# Nanobody substitutions at an edge strand of a minor tail protein

The surface that the nanobody covered on its target, a minor tail protein, consisted mainly of a β-strand and the neighbouring helix, with hydrophobic side chains flanked by arginines. All structures and binding outcomes described here were computed, and none was measured in an assay.

Target sequence: MALDGGPQLHVRERVFLRVNVFSDTPDRAMSLARRVEAVLADGVDGDPVVFCRRSTGPDLLVDGARFDVYSLFELICRPVESE

Starting nanobody: QVQLVESGGGLVQPGGSLRLSCAASGSISDSKLMGWYRQAPGKQRELVAHIPSSGRTGYADSVKGRFTISRDNAKNTVYLQMNSLKPEDTAVYYCNEQAYYEIDGGLITISADNSWGQGTQVTVSS

Folding the sequences together gives this model.
């Protein structure tokens, strides 16, 4: 009885994406930040992105007269393979 | 992958000036928002200034009127001219590159938060 070697382990890559949205109004900044999140979530189709969640935010920050909505997304991706 | 190397830091007295440089190994001309960030001991990293490929610079309130960001796309280099330096400006300064998009009057920047370089130390001490 011949058994194969141990299981093949696929190493997934974990990537964090920092996304900042700057605008002169807080509503526009937050609206754009939510649209970015929706686009990222919609792109989770298993190739190459198998997982996406927001790990931080969306946080509305005020820096002078500028509004900044910060989000941090954790993505788990299939590794890029050579042929 | 673009490699960025910061330089130009040093020790300076209050009221002094320094010019930081950020040399990029690849093109920074199209759809790249270049920025300077700083991190003081015990503080979070904060945006200091940014400059898109074609347009308006942005500055943190604490540096407006004292710092000027500029870029030379032909040399793939970004500069930060720092005048009227204060002890509060003491920090490690990092250059960063982000993709950016302008949509509905907003500016969206995206970067992978995998690592930062060593940066360049600026110390303002009397």
């Amino acid at each position: 009885m011949a058994l194969d070697g141990g299981p093949q382990l696929h190493v997934r890559e974990r990537v964090f994406l920092r996304v900042n949205v700057f605008s002169d109004t807080p509503d526009r900044a937050m609206s754009l930040a939510r649209r970015v999140e929706a686009v990222l979530a919609d792109g989770v189709d298993g190739d190459p992105v198998v997982f996406c969640r927001r790990s931080t935010g969306p946080d509305l920050l005020v820096d002078g007269a500028r509004f900044d909505v910060y989000s941090l997304f954790e993505l788990i991706c299939r590794p890029v393979e050579s042929e | 992958q673009v490699q960025l190397v910061e330089s130009g830091g040093g020790l300076v007295q209050p009221g002094g000036s320094l010019r930081l440089s950020c040399a990029a190994s690849g093109s920074i001309s199209d759809s790249k928002l270049m920025g300077w960030y700083r991190q003081a001991p015990g503080k979070q990293r904060e945006l200091v200034a940014h400059i898109p490929s074609s347009g308006r610079t942005g500055y943190a309130d604490s540096v407006k009127g004292r710092f000027t960001i500029s870029r030379d796309n032909a040399k793939n280099t970004v500069y930060l001219q720092m005048n009227s330096l204060k002890p509060e400006d003491t920090a490690v300064y990092y250059c960063n590159e982000q993709a950016y998009y302008e949509i509905d009057g907003g500016l969206i920047t995206i970067s992978a938060d995998n690592s930062w370089g060593q940066g360049t130390q600026v110390t303002v001490s009397s």

Residues are numbered sequentially along each chain, without an antibody numbering scheme. In the starting model, the binder's third complementarity-determining loop (CDR3) ran alongside the target strand, hydrogen bonding to the backbone of Phe16, Arg18, Asn20 and Phe22. All substitutions were in the binder, and each mutant was compared with the template, meaning the best design up to that point.

## 1. Positions 107, 111 and 112

Under the CDR3 substitutions leucine 107 to glycine, serine 111 to tyrosine and alanine 112 to isoleucine, predicted binding was worse, and no reliable complex emerged. Leu107 had rested on target Phe22, Ser111 had hydrogen bonded to target Arg18, and Ala112 had grazed the strand. Glycine offers an aromatic ring little surface, and the larger residues may have crowded the strand pairing. The starting design remained the template.

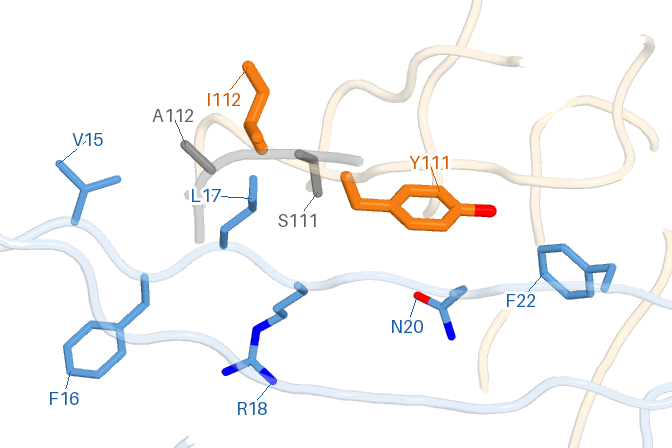
Serine 111 to tyrosine and alanine 112 to isoleucine near target Phe16, Leu17 and Arg18, with old side chains gray, new ones orange and target residues blue. The close-ups each come from a single predicted structure, whose polar contacts are dashed; only those that persist from model to model count as bonds in the text.

## 2. Positions 106, 108 and 112

The outcome of glycine 106 to tyrosine, isoleucine 108 to tyrosine and alanine 112 to isoleucine, all in CDR3, was a predicted loss of engagement, with the binder's placement uncertain. Ile108 had nestled against target Val21 and Val36, between strand and helix, while Gly106 lay close by. Tyrosines may have been too bulky there. The template was kept.

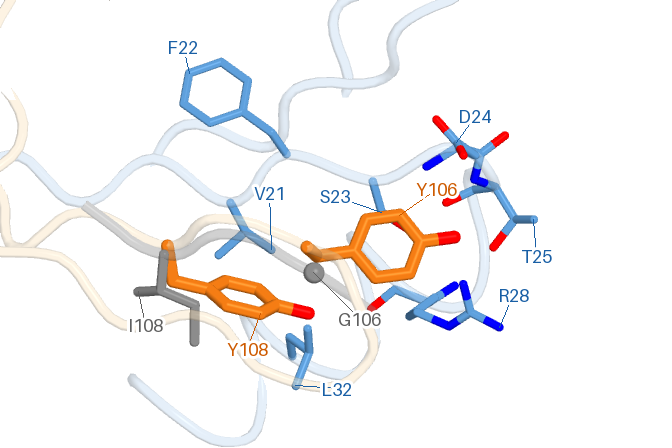
Isoleucine 108 to tyrosine and glycine 106 to tyrosine, overlaid on the earlier pose, near target Val21, Phe22 and Leu32.

## 3. Positions 104, 107 and 112

According to the structural model, aspartate 104 to glutamine, leucine 107 to isoleucine and alanine 112 to methionine in CDR3 decreased binding and left the complex poorly defined. Neutral glutamine could not reproduce the salt bridge from Asp104 to target Arg35, and β-branched isoleucine may have fitted target Phe22 less well. The mutant was dropped.

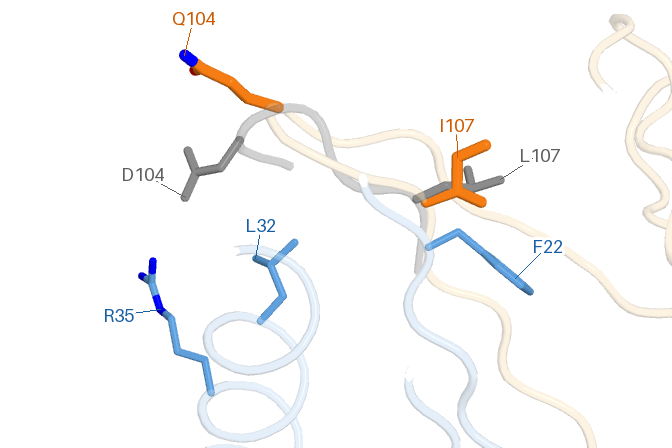
Leucine 107 to isoleucine and aspartate 104 to glutamine, with target Phe22, Leu32 and Arg35.

## 4. Positions 58 and 103

Under glycine 58 to aspartate in CDR2 and isoleucine 103 to leucine in CDR3, predicted binding was better. Ile103 had only brushed the target helix, whereas Leu103 settled against its Leu32, perhaps because leucine branches farther from the backbone. Binder Thr109 also gained contact with target Phe22. Asp58 placed a complementary charge near target Arg66, although contact remained marginal. Neither substitution was tested alone, and the pair became the template.

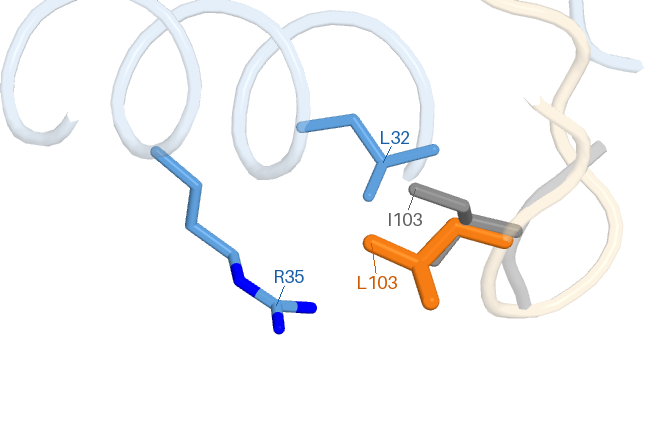
Isoleucine 103 to leucine beside target Leu32 and Arg35.

## 5. Positions 31 and 98

The predicted outcome of serine 31 to glycine in CDR1 and glutamine 98 to glutamate in CDR3 was essentially no change. Position 31 had no stable target contact in either form. Glu98 came within reach of target Arg18 but formed no salt bridge, which may explain why the added charge achieved little. Neither was adopted.

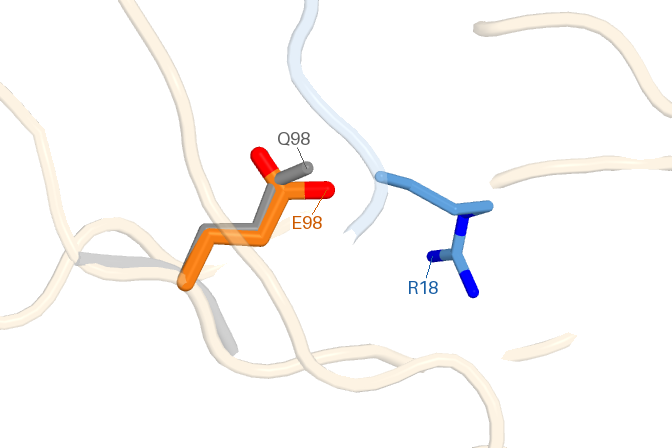
Glutamine 98 to glutamate near target Arg18.

## 6. Positions 54 and 112

According to the model, serine 54 to aspartate in CDR2 and alanine 112 to asparagine in CDR3 left binding about the same. Position 54 stayed clear of the target. Asn112 skimmed target Phe16 and Leu17, as alanine had, and also Val15, suggesting room for a modest polar side chain. The template was unchanged.

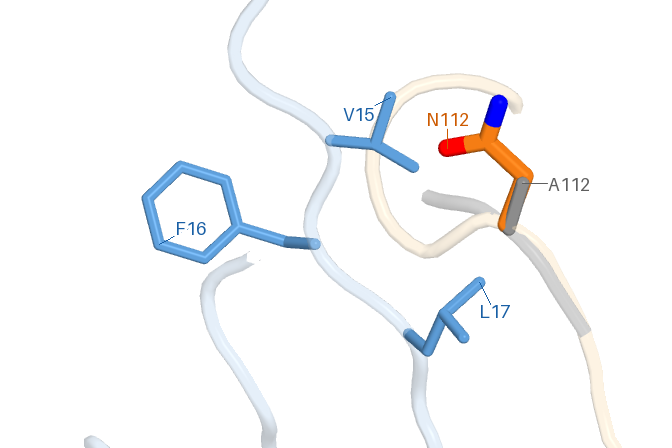
Alanine 112 to asparagine beside target Val15, Phe16 and Leu17.

## 7. Positions 108 and 113

Under isoleucine 108 to arginine and aspartate 113 to tyrosine in CDR3, predicted binding was far worse, and the model could not place the binder reliably. Arginine probably brought a charge against target Val21 and Val36. Tyrosine removed the acid that had paired with target Arg18. Both were discarded.

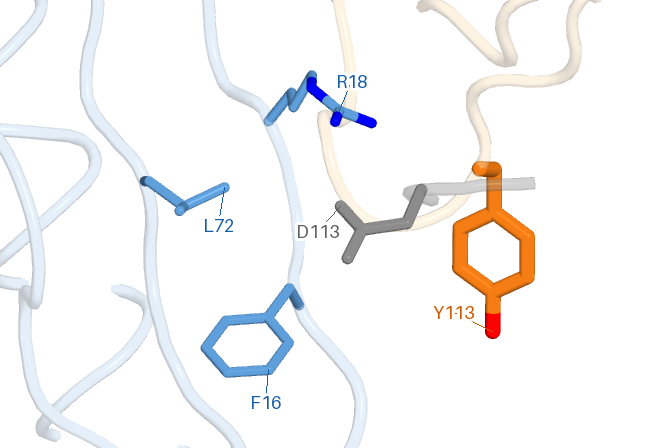
Aspartate 113 to tyrosine, overlaid on the earlier pose, with target Phe16, Arg18 and Leu72.

## 8. Positions 108, 109 and 111

The outcome of isoleucine 108 to proline, threonine 109 to isoleucine and serine 111 to threonine was a large predicted loss, without a dependable binding mode. In this CDR3 stretch, Thr109 and Ser111 had bonded to the backbone of target Asn20 and Arg18. Proline suits β-strands poorly and may have distorted that pairing while removing the isoleucine from the target valines. The template stood.

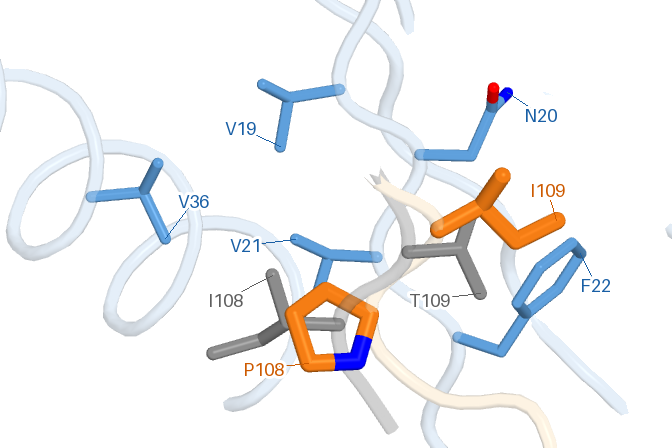
Threonine 109 to isoleucine and isoleucine 108 to proline, with target Asn20, Val21, Phe22 and Val36.

## 9. Positions 105, 108 and 111

According to the model, glycine 105 to asparagine, isoleucine 108 to glycine and serine 111 to threonine in CDR3 greatly decreased binding, leaving the orientation unresolved. Glycine had no side chain to cover target Val21 and Val36. Asn105 may also have constrained the loop near target Ser23 and Arg28. None was retained.

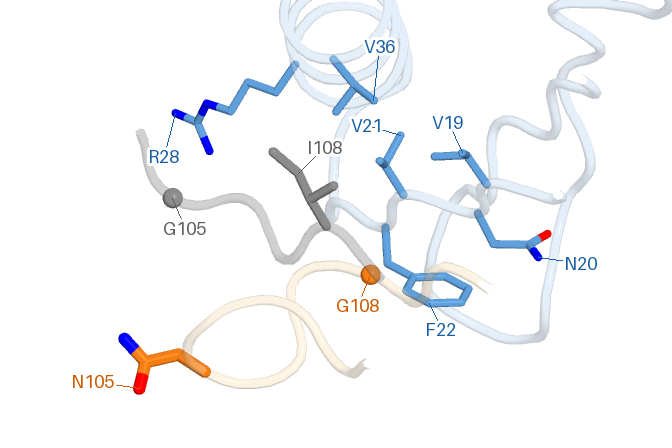
Isoleucine 108 to glycine and glycine 105 to asparagine, with target Val21, Arg28 and Val36.

## 10. Positions 103 and 107

Under leucine 103 to asparagine and leucine 107 to glutamate in CDR3, predicted binding was much worse, and no credible complex formed. The leucines had covered target Leu32 and Phe22, respectively. Polar replacements are costly to strip of water and probably matched these nonpolar surfaces poorly. The template was kept.

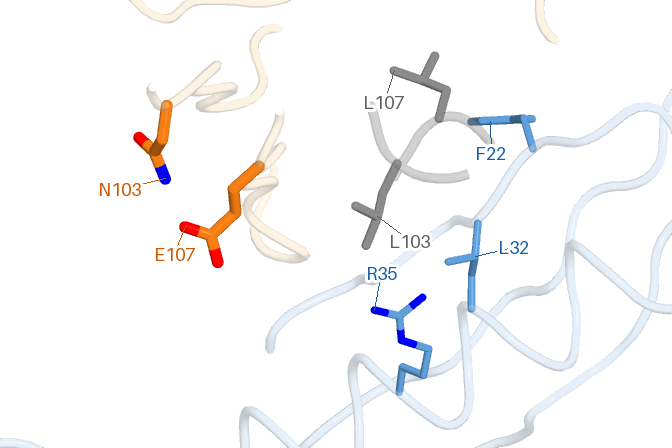
Leucine 107 to glutamate and leucine 103 to asparagine, overlaid on the earlier pose, with target Phe22 and Leu32.

## 11. Positions 106, 108 and 109

The outcome of glycine 106 to valine, isoleucine 108 to serine and threonine 109 to glutamate in CDR3 was a large predicted loss, with docking uncertain. Serine was probably too small and polar for target Val21 and Val36, and glutamate put a charge where threonine had met target Phe22. Valine may also have stiffened the loop. The mutant was set aside.

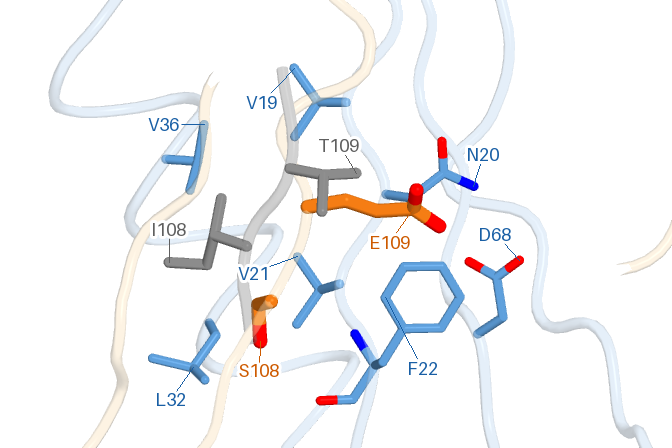
Isoleucine 108 to serine and threonine 109 to glutamate, overlaid on the earlier pose, with target Val21, Phe22 and Val36.

## 12. Positions 103, 107 and 110

According to the model, leucine 103 to glutamine, leucine 107 to tryptophan and isoleucine 110 to threonine in CDR3 sharply decreased binding and gave no trustworthy arrangement. Ile110 had lain against target Leu17 and Val19, and Leu103 against target Leu32, so both sites received more polar partners. Tryptophan may have been oversized beside target Phe22. The template remained.

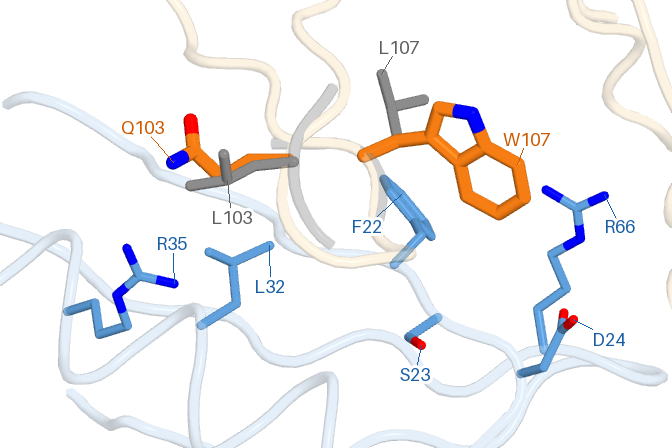
Leucine 107 to tryptophan and leucine 103 to glutamine, with target Phe22, Leu32 and Arg35.

## 13. Positions 104, 107 and 110

Under aspartate 104 to leucine, leucine 107 to tyrosine and isoleucine 110 to serine in CDR3, predicted binding was far worse, with the binder's position in doubt. Asp104 had engaged target Arg35 through a salt bridge and Arg28 through a backbone hydrogen bond. Leucine could not supply the charge, serine offered little to target Leu17 and Val19, and tyrosine may have crowded target Phe22. These were not carried forward.

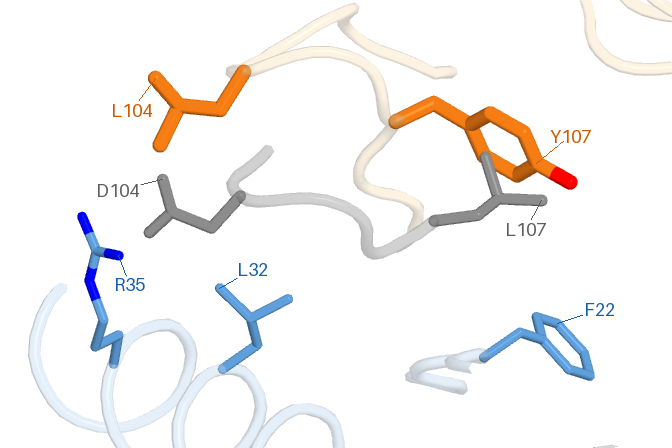
Leucine 107 to tyrosine and aspartate 104 to leucine, overlaid on the earlier pose, with target Phe22 and Arg35.

## 14. Positions 31, 34 and 101

The outcome of serine 31 to glycine and methionine 34 to isoleucine in CDR1, with tyrosine 101 to leucine in CDR3, was a large predicted improvement. None of these positions contacted the target consistently, before or after. In the binder framework, however, Tyr37 now met target Phe22 and Ser62 made a backbone hydrogen bond to target Asp63, although Arg45 approached the like-charged target Arg18. An indirect effect on loop shape or orientation was plausible, but the contacts did not identify the cause. This mutant became the template.

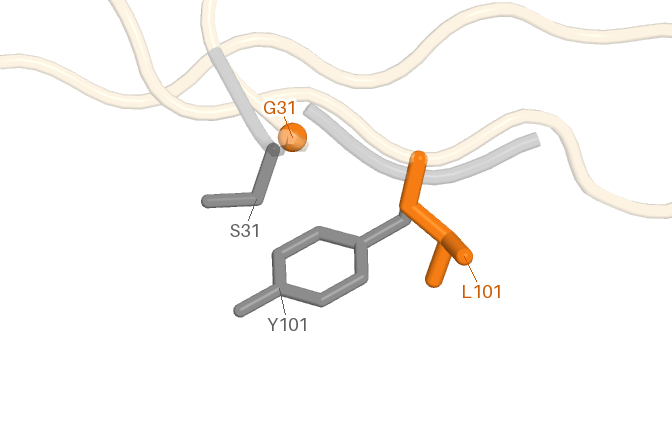
Serine 31 to glycine and tyrosine 101 to leucine, with no target residue near enough to be drawn.

## 15. Positions 58, 101 and 103

According to the model, aspartate 58 to glycine in CDR2, with leucine 101 to tyrosine and leucine 103 to isoleucine in CDR3, greatly decreased binding. These reversions removed a salt bridge that Asp58 by then made with target Arg66. Ile103 still lay against target Leu32, and position 101 remained out of contact. Binder Tyr37 and His50 left target Phe22, and binder Ser62 lost a hydrogen bond to target Asp63. The salt bridge may have helped anchor this side of the nanobody. The template was kept.

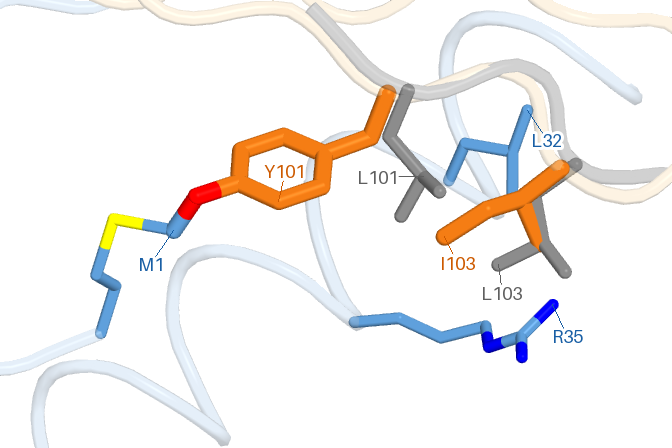
Leucine 103 to isoleucine and leucine 101 to tyrosine, with target Met1, Leu32 and Arg35.

## 16. Positions 59, 109 and 111

Under tyrosine 59 to phenylalanine in CDR2, with threonine 109 to valine and serine 111 to glutamate in CDR3, predicted binding was far worse. The positions kept their backbone hydrogen bonds to target Arg66, Asn20 and Arg18, respectively, and Val109 still touched target Phe22. Glu111 gained no salt bridge. Binder Tyr37, Arg45 and Ser62 lost the contacts acquired in mutant 14, suggesting a framework shift that the local contacts did not explain. The mutant was dropped.

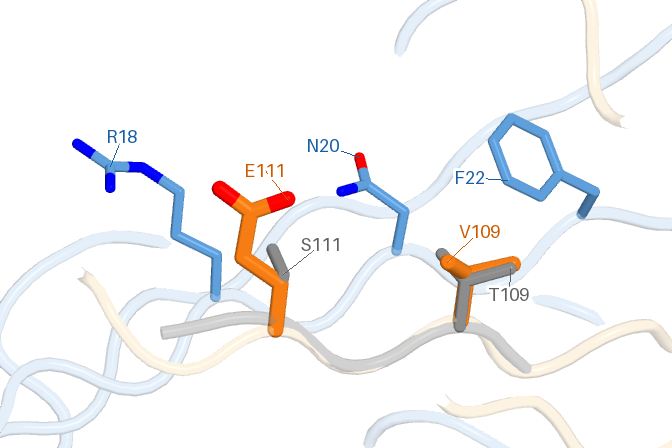
Threonine 109 to valine and serine 111 to glutamate, with target Arg18, Asn20 and Phe22.

## 17. Positions 58, 104 and 105

The outcome of aspartate 58 to glutamine in CDR2, with aspartate 104 to tryptophan and glycine 105 to asparagine in CDR3, was a large predicted loss, and the complex was ill defined. The acids that had paired with target Arg66 and Arg35 were both removed, probably releasing anchors on separate parts of the interface. The template stood.

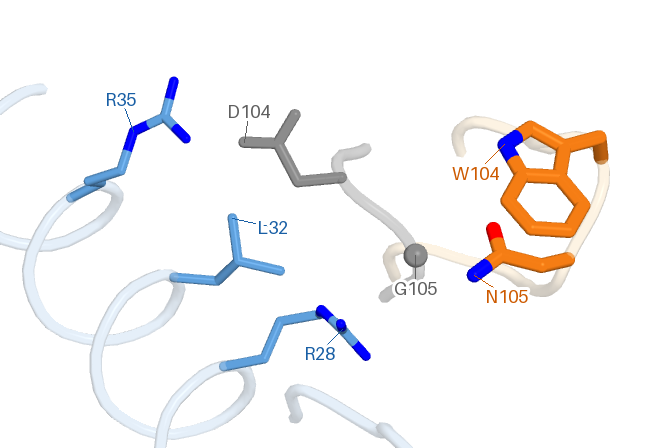
Aspartate 104 to tryptophan and glycine 105 to asparagine, overlaid on the earlier pose, with target Arg28, Leu32 and Arg35.

## 18. Positions 52, 98 and 112

According to the model, proline 52 to phenylalanine in CDR2, with glutamine 98 to glutamate and alanine 112 to asparagine in CDR3, increased binding. Phe52 made no lasting target contact, Glu98 grazed target Asn20, and Asn112 brushed target Val15 to Leu17. Binder Tyr37 left target Phe22 and binder Ser62 lost a hydrogen bond to target Asp63, so the contacts did not explain the gain. Glu98 and Asn112 had appeared in neutral mutants, hinting at Phe52, but it was never isolated. All three entered the template.

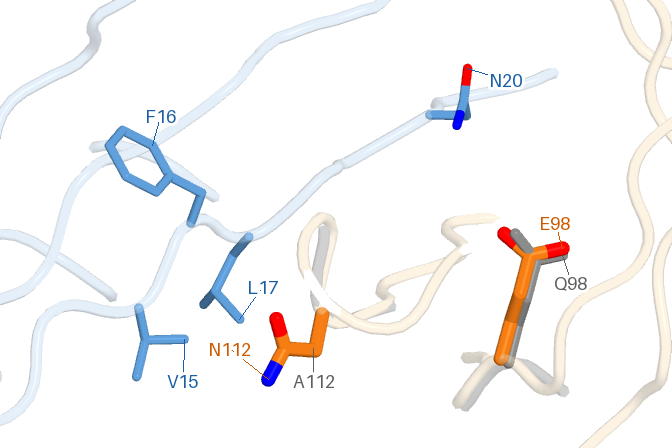
Alanine 112 to asparagine and glutamine 98 to glutamate, with target Val15, Phe16, Leu17 and Asn20.

## 19. Positions 58, 103 and 106

Under aspartate 58 to glutamine in CDR2, with leucine 103 to glutamate and glycine 106 to histidine in CDR3, predicted binding was worse. His106 gained a hydrogen bond to target Ser23 and lay against Ser23, Arg28 and Leu32. However, Gln58 lost target Arg66, Glu103 lost target Leu32, and the unaltered binder Asp104 disengaged from target Arg28 and Arg35. These losses apparently outweighed the new contacts, and the template was retained.

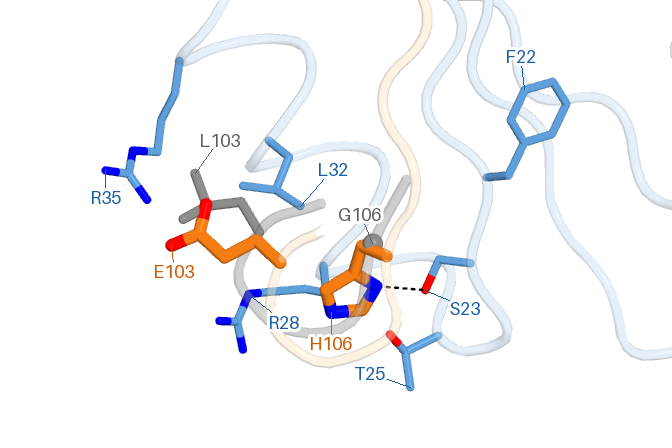
Glycine 106 to histidine and leucine 103 to glutamate, with target Ser23, Arg28, Leu32 and Arg35.

## The best design and what the predictions favored

Mutant 18 was the best overall, with a confidently modelled interface and far better predicted binding than the start. It combined Gly31, Ile34, Phe52, Asp58, Glu98, Leu101, Leu103 and Asn112.

Final nanobody: QVQLVESGGGLVQPGGSLRLSCAASGSISDGKLIGWYRQAPGKQRELVAHIFSSGRTDYADSVKGRFTISRDNAKNTVYLQMNSLKPEDTAVYYCNEEAYLELDGGLITISNDNSWGQGTQVTVSS

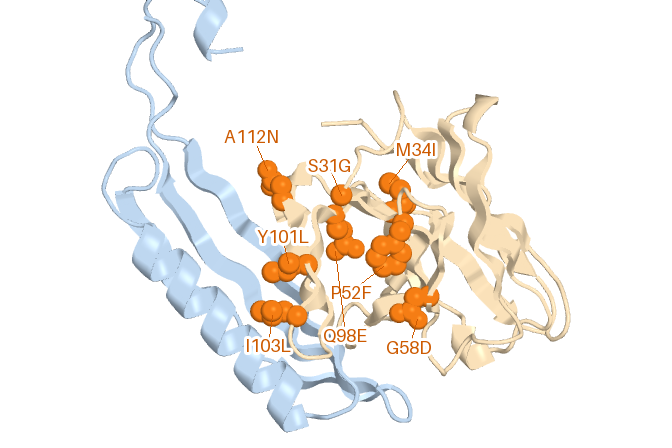
The final complex, with the target pale blue, the binder pale orange and side chains differing from the start as orange spheres.

Because substitutions came in groups, preferences at single positions remained inferences. The predictions favored a CDR3 strand whose residues 107, 109, 111 and 113 paired with the backbone of target Phe22, Asn20, Arg18 and Phe16. They favored medium-sized aliphatic side chains on the hydrophobic surface: Leu103 on target Leu32, Leu107 on Phe22, Ile108 on Val21 and Val36, and Ile110 on Leu17 and Val19. Binder Leu47, His50 and Thr109 also covered target Phe22, and binder Trp116 lay against target Arg18.

Around this core, the predictions favored binder aspartates at 58, 104 and 113, opposite target Arg66, Arg35 and Arg18. Binder Ser111 and the glycines at 105 and 106 were best left small, while position 112 accepted alanine or asparagine. The models argued against removing those acids, placing proline in the paired strand, or exchanging the aliphatic anchors for polar, charged, very small or aromatic residues.